The starting design was a 92-residue minibinder that could not be placed with confidence anywhere on its target, the zinc-dependent sulfurtransferase SufU. All structures and binding effects described here were computed, not measured, and may be mistaken.

Target sequence: MNGLDSLYQELILDHSKHPHGQGLSPEEGRTASSHQHNPMCGDDITLRVRVDEAGERIVDLSWEGSGCSISQASASMLAALIEEDGGEAGLPREDAVKLIDGFREALRSRGAIPLDEETFADAAALSGVSKFSARVKCAMLAWVALEDALARA

Starting design, the initial baseline: DRRRVIEFTLREDGFEVYDDDEDDYYDDIEEVAILFYAEFQVGRSPQAIARMLVADMSGITTEGSATVRKYLDRDSGQRVLDITFDGRFRPQ

Computed backbone of the complex, before any changes:
Amino acid sequence: MNGLDSLYQELILDHSKHPHGQGLSPEEGRTASSHQHNPMCGDDITLRVRVDEAGERIVDLSWEGSGCSISQASASMLAALIEEDGGEAGLPREDAVKLIDGFREALRSRGAIPLDEETFADAAALSGVSKFSARVKCAMLAWVALEDALARA
Amino acid sequence: DRRRVIEFTLREDGFEVYDDDEDDYYDDIEEVAILFYAEFQVGRSPQAIARMLVADMSGITTEGSATVRKYLDRDSGQRVLDITFDGRFRPQ
């Protein structure tokens, strides 16, 4: 199956219609927010992260915004991935940074580097986006927002 | 580069791509169709879909434009969006 097949299309639609993590959590505890926009697609996302008292683990991730199906699905896939990988204890900050770096590398590869499903779960459905430069920023927006929020948390 | 016309037919149950010159970019064009078909399925306006299509095609074209026609299929009654993309395609 090449890049975006019918299965990947269904994952993108499901996430855009039933987004995970949508709805900003209260600013309680150690939190930071990032607002990012992509004027080409009209994407606008605010992402909020809460870390534990030591600043070592992500214990909550929430977002809101509007945009194309790719930006909405990507935000949802990111939220689901962080929640699943973190479990009850929360995801180590450095593991989130590794995920962000790997996602960026794949998305900027113009199709040369696929997103590994074992690592990226549903977000692997965005692997084919790297061939369409206008959509790369759409797919990256929430991940850039998380990176920015983590740097300030 | 070459000037080509690509026709997309979007229906509630799928899409079709028509390209007289199928050799060079067919897989890429089909992948572009998947991207903006998602917008059709969530109810984006025809004009928004056309703008997204032109942006999506910019990776394989140097210039392009799209026109849209919305109608009901005479036989099935489905809503249909026809999109005609006219552009200059980069050499592979």

## Design 1: Ile34Leu+Ala38Val

Both mutations lay in the binder's first helix, where neither Ile34 nor Ala38 had assignable contacts. The pair was predicted to make binding neither tighter nor looser, and was not kept. The binder still lacked a reliable placement, so contacts offered no explanation.

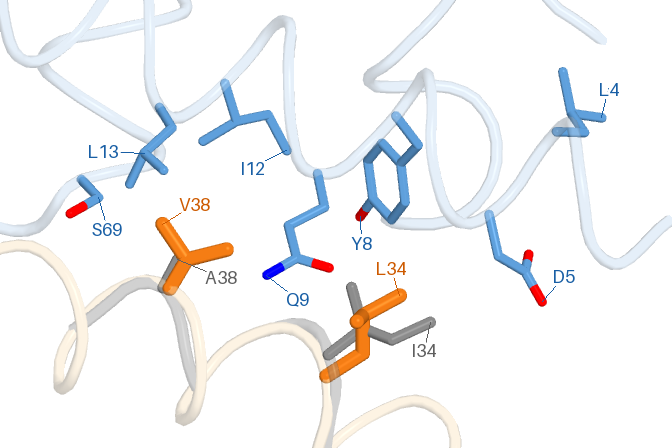
Ile34Leu+Ala38Val near target Gln9, Ile12, Leu13 and Ser69, with old side chains in gray, new ones in orange and target residues in blue. These views use one predicted model apiece and draw its polar contacts as dashes; the text goes by what most predictions agree on, which may be fewer bonds.

## Design 2: Glu39Asp

This mutation shortened an acidic side chain of the first helix, also without assignable contacts, by one methylene. The variant was predicted to bind far more avidly and became the baseline. It adopted a defined position, with Asp39 hydrogen-bonded to the backbone and side chain of target Ser69 and salt-bridged to target Arg135. The shorter, less flexible side chain probably held its carboxylate at a distance that suited both partners.

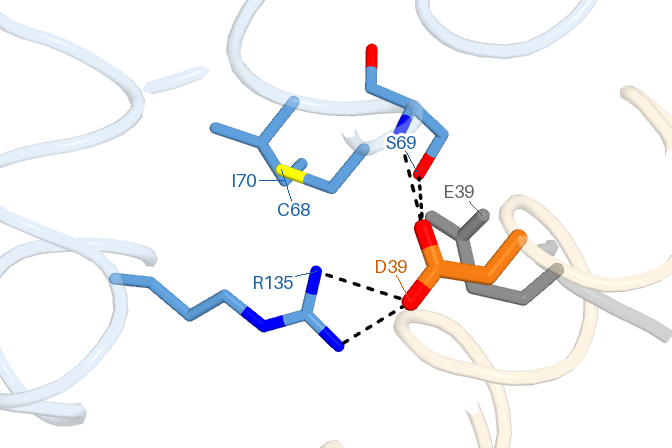
Glu39Asp with target Cys68, Ser69, Ile70 and Arg135.

## Design 3: Met52Gln

Met52, in the binder's second helix, rested against target Cys41, Ala134 and Arg135. Glutamine rendered the modelled binder less sticky toward SufU, and the baseline stood. Gln52 touched only Arg135, suggesting that a polar amide filled this site less well than the hydrophobic thioether.

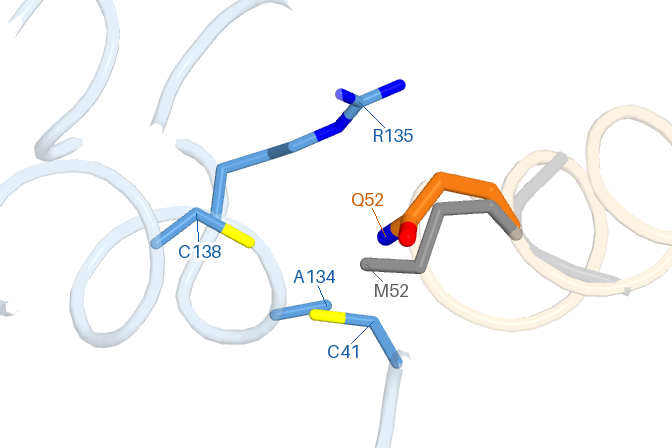
Met52Gln with target Cys41, Ala134, Arg135 and Cys138.

## Design 4: Tyr37Arg+Asp56Arg

Tyr37, in the first helix, grazed target Gln9, while Asp56, in the second, lay against target Arg135 and formed a salt bridge with it. Changing both to arginine was predicted to be strongly affinity-reducing, and neither mutation was kept. The binder no longer had a dependable placement. Charge reversal beside Arg135 was a plausible cause, although the two mutations were not separated.

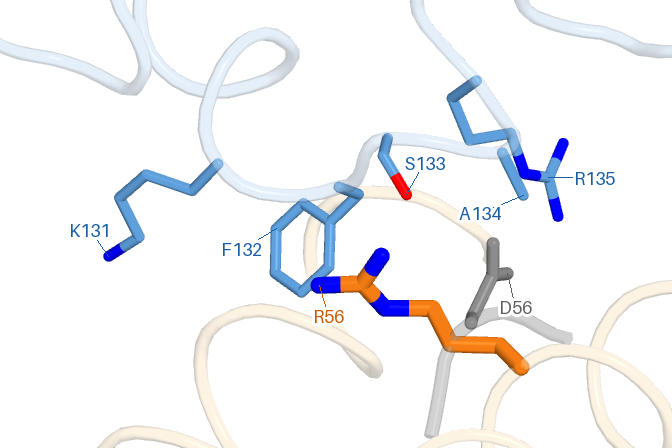
Asp56Arg, laid onto the baseline pose, with target Lys131, Phe132, Ala134 and Arg135.

## Design 5: Ile34Met+Leu35Pro

In the first helix, Ile34 contacted target Gln9, and Leu35 nestled among target Ile70, Phe132 and Arg135. Computed affinity went sharply down, and the pair was discarded. Met34 reached target Ile12 as well as Gln9, but Pro35 only brushed target Ser69, Ile70 and Arg135, and binder Val42 lost contact with Ser69. Proline was the likelier cause, since it shortens a hydrophobic anchor and tends to distort helices, but it was not tested alone.

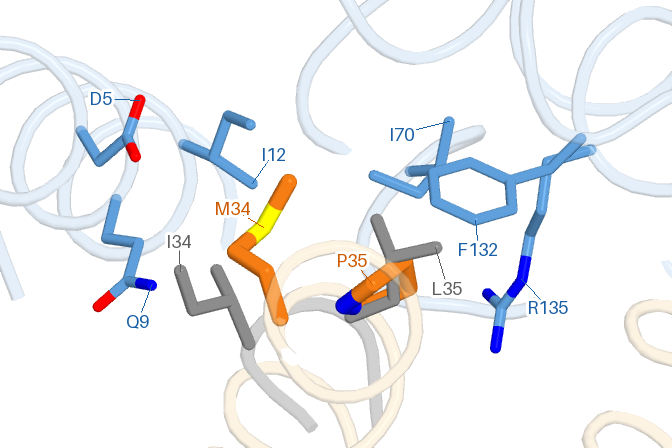
Ile34Met+Leu35Pro with target Gln9, Ile12, Ile70, Phe132 and Arg135.

## Design 6: Ala38Val

Ala38, now mutated on its own, made slight contact with target Leu13 and Ser69. In predicted binding, valine left the design inferior to the baseline, so alanine stayed. Val38 pressed against target Ile12, Leu13 and Ser69. Despite this fuller contact, its branched side chain may have crowded the interface, and valine also suits a helix less well than alanine.

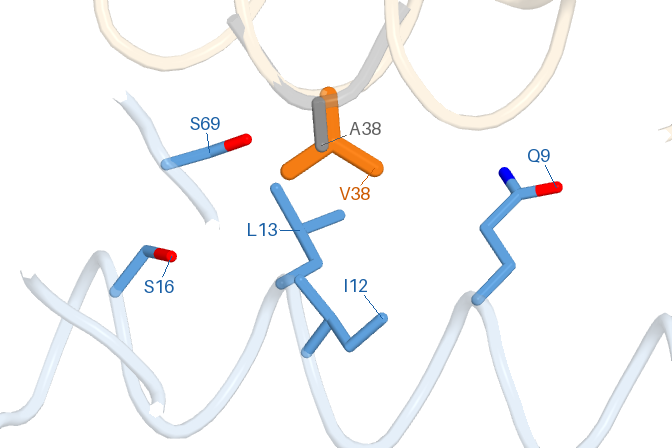
Ala38Val with target Ile12, Leu13, Ser16 and Ser69.

## Design 7: Asp39Phe

An aromatic ring replaced the binder carboxylate that linked target Ser69 and Arg135. The mutation was predicted to make a much looser binder and was not retained. No trustworthy placement remained, probably because phenylalanine could supply neither the hydrogen bonds nor the salt bridge.

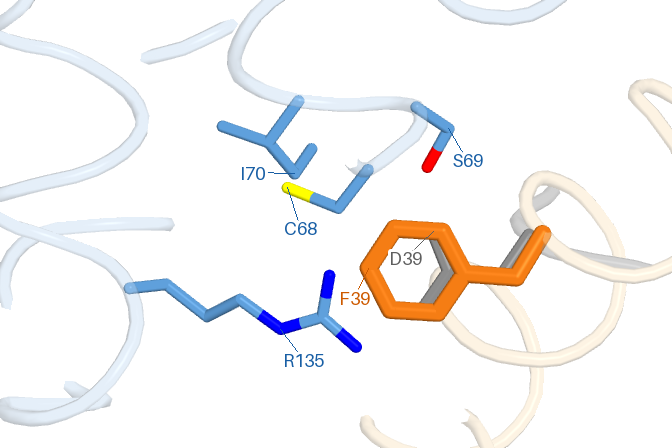
Asp39Phe, laid onto the baseline pose, with target Cys68, Ser69, Ile70 and Arg135.

## Design 8: Met52Arg

Arginine replaced the methionine that contacted target Cys41, Ala134 and Arg135. The variant was expected to bind far less avidly than the baseline and was set aside. Arg52 still touched Cys41 and Arg135 but brought its positive charge close to the latter, and binder Arg44 lost its hydrogen bond to the Cys41 backbone. Repulsion may explain why arginine cost more than glutamine had.

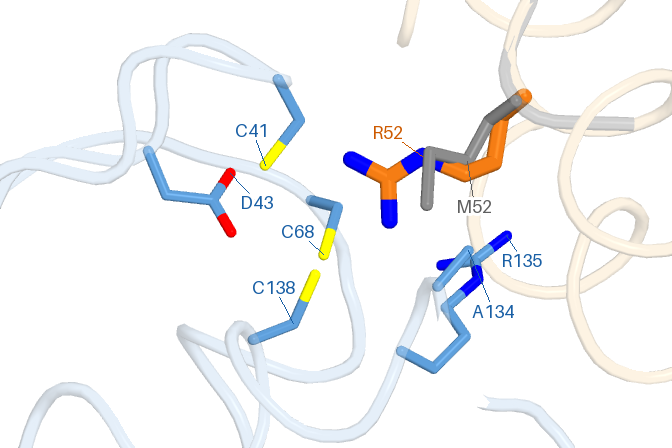
Met52Arg with target Cys41, Cys68, Ala134 and Arg135.

## Design 9: Asp39Gln

Binder Asp39, the partner of target Ser69 and Arg135, was exchanged for a longer, neutral amide. This rendered the binder far less sticky in the prediction, and aspartate was kept. The complex again had no well-defined arrangement. Taken with glutamate and phenylalanine, the result suggested that the site required both a negative charge and a short reach.

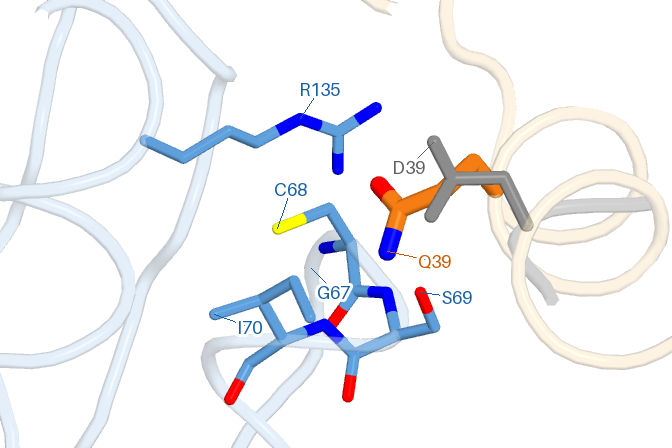
Asp39Gln, laid onto the baseline pose, with target Gly67, Cys68, Ser69 and Arg135.

## Design 10: Asp28Leu

Asp28, in the binder's first helix, had no persistent contact with the target. Its mutation to leucine was predicted to be affinity-neutral, leaving the baseline unchanged. Leu28 lay against target Phe132, but this added hydrophobic contact apparently brought little net benefit.

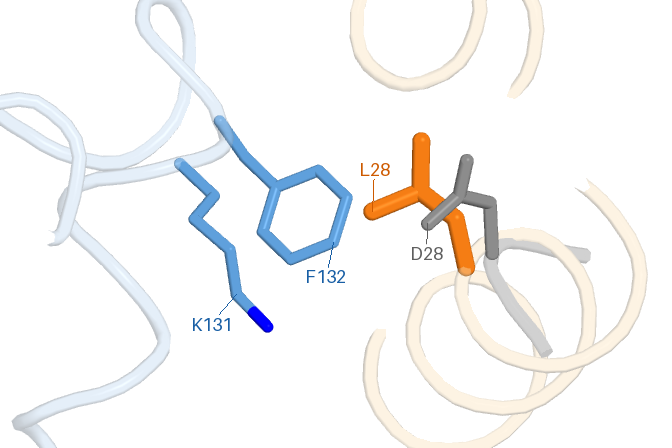
Asp28Leu with target Lys131 and Phe132.

## Design 11: Ile34Phe

Binder Ile34, which touched only target Gln9, was enlarged to phenylalanine. Computed affinity went up, and this design became the baseline. Phe34 spanned target Gln9, Ile12 and Leu13; elsewhere, binder Asp28 gained a salt bridge to target Lys131, and binder Tyr37 settled against Leu13. A broad aromatic face probably covered this helical surface of the target better than isoleucine had.

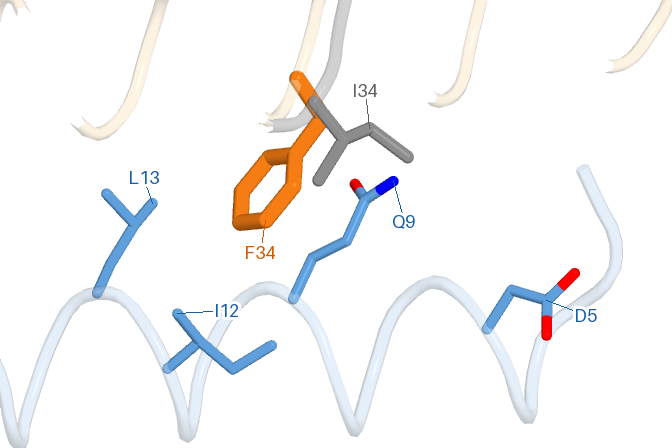
Ile34Phe with target Asp5, Gln9, Ile12 and Leu13.

## Design 12: Phe36Leu+Met52Gln

Phe36, in the first helix, only skimmed target Arg135, whereas Met52 sat against target Cys41, Ala134 and Arg135. The pair made the design superior in predicted binding, and both mutations entered the baseline. Leu36 stayed marginal to the interface and Gln52 again touched only Arg135, so the contacts did not explain the gain. Because Met52Gln alone had been unfavorable in an earlier background, leucine may have outweighed or altered its effect, but Phe36Leu was not examined singly.

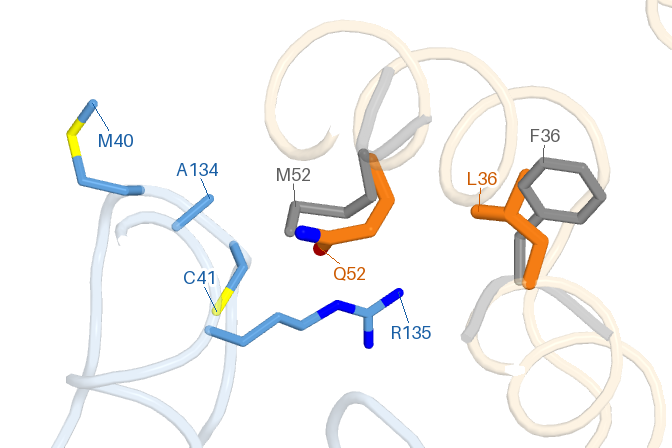
Phe36Leu+Met52Gln with target Met40, Cys41, Ala134 and Arg135.

## Design 13: Leu36Tyr

Binder Leu36 had only glancing contact with target Arg135. Tyrosine was predicted to make a much looser binder, and leucine was retained. Tyr36 touched Arg135 just as lightly, but binder Glu31 lost its packing against target Phe132, as did binder Asp56 against Arg135. The bulky ring may have shifted the binder's helices, an interpretation compatible with the earlier gain when phenylalanine was removed here.

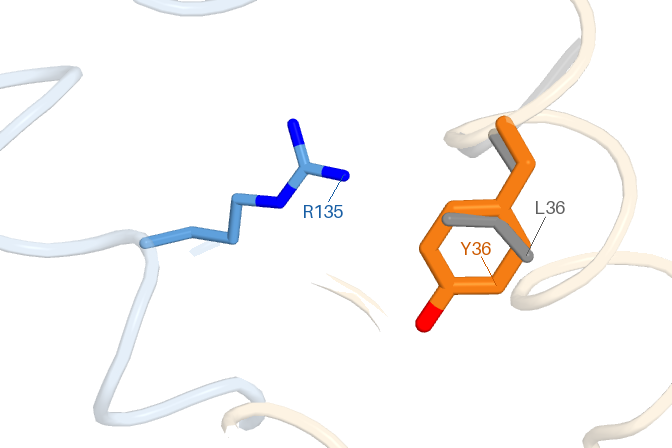
Leu36Tyr with target Arg135.

## Design 14: Tyr37Thr

Binder Tyr37, which leaned on target Leu13, was reduced to threonine. The variant was expected to bind about as well as the baseline and was not adopted. Thr37 made no lasting target contact, and binder Gln41 also parted from Leu13, while binder Asp39 gained contact with target Cys68. Either these changes offset each other or the tyrosine had contributed little.

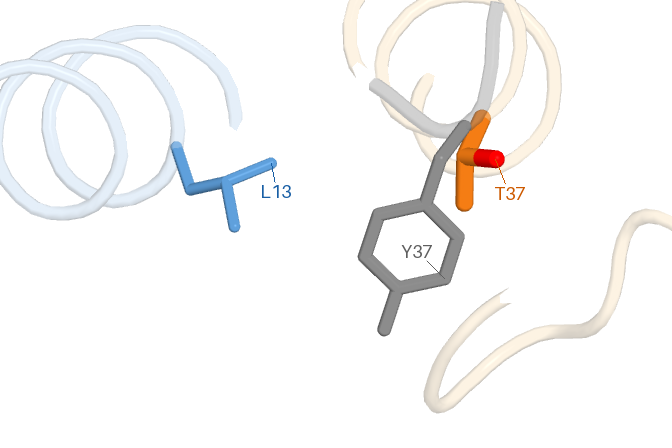
Tyr37Thr with target Leu13.

## Design 15: Phe34Trp

A larger indole replaced the binder ring that covered target Gln9, Ile12 and Leu13. The modelled binder was no more or less sticky, and phenylalanine remained. Trp34 kept contact with Gln9 and Ile12, but neither it nor binder Tyr37 lay against Leu13. Aromatic coverage of Gln9 and Ile12 therefore seemed more important than reaching Leu13.

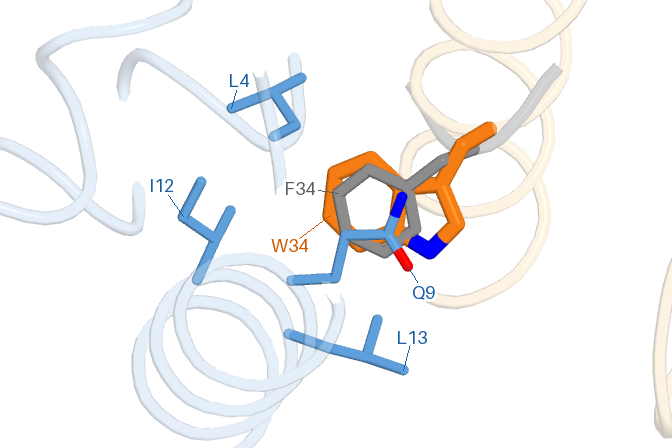
Phe34Trp with target Leu4, Gln9, Ile12 and Leu13.

## Final design and target preferences

Design 12 ranked best overall. It differed from the start by Ile34Phe+Phe36Leu+Glu39Asp+Met52Gln and was predicted to bind far better, with a confidently modelled interface.

Final sequence: DRRRVIEFTLREDGFEVYDDDEDDYYDDIEEVAFLLYADFQVGRSPQAIARQLVADMSGITTEGSATVRKYLDRDSGQRVLDITFDGRFRPQ

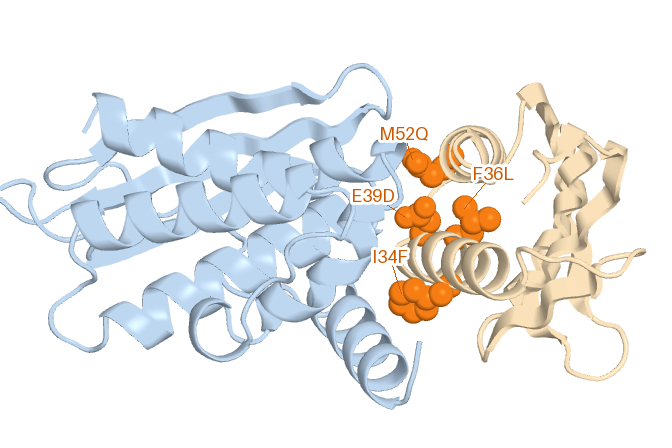
The final complex, with the target in pale blue, the binder in pale orange and side chains that differ from the start as orange spheres.

The predictions favored a binder whose first helix presented aspartate at position 39 to target Ser69 and Arg135, and an aromatic ring at 34 to target Gln9 and Ile12. They also favored leucine at 35 against target Ile70, Phe132 and Arg135, and aspartate at 56 beside Arg135, although these two were changed only in double mutants. Alanine was preferred at 38, and leucine appeared preferable to aromatics at 36. Positions 28 and 37 each tolerated a substitution. At 52, methionine outperformed glutamine in a direct comparison, and glutamine was carried forward only alongside Leu36.

Unmutated binder residues completed the modelled interface. Glu31 paired with target Lys131 and joined Val32 on target Phe132, Gln41 met target Leu13 and Lys17, and Val42 lay on target Ser16 and Ser69. From a loop, Arg44 reached target Cys41, Gly67 and Cys68.

The predictions argued against longer or uncharged residues at binder position 39, positive charge near target Arg135, proline within the contacting helix, and added bulk at binder positions 36 and 38.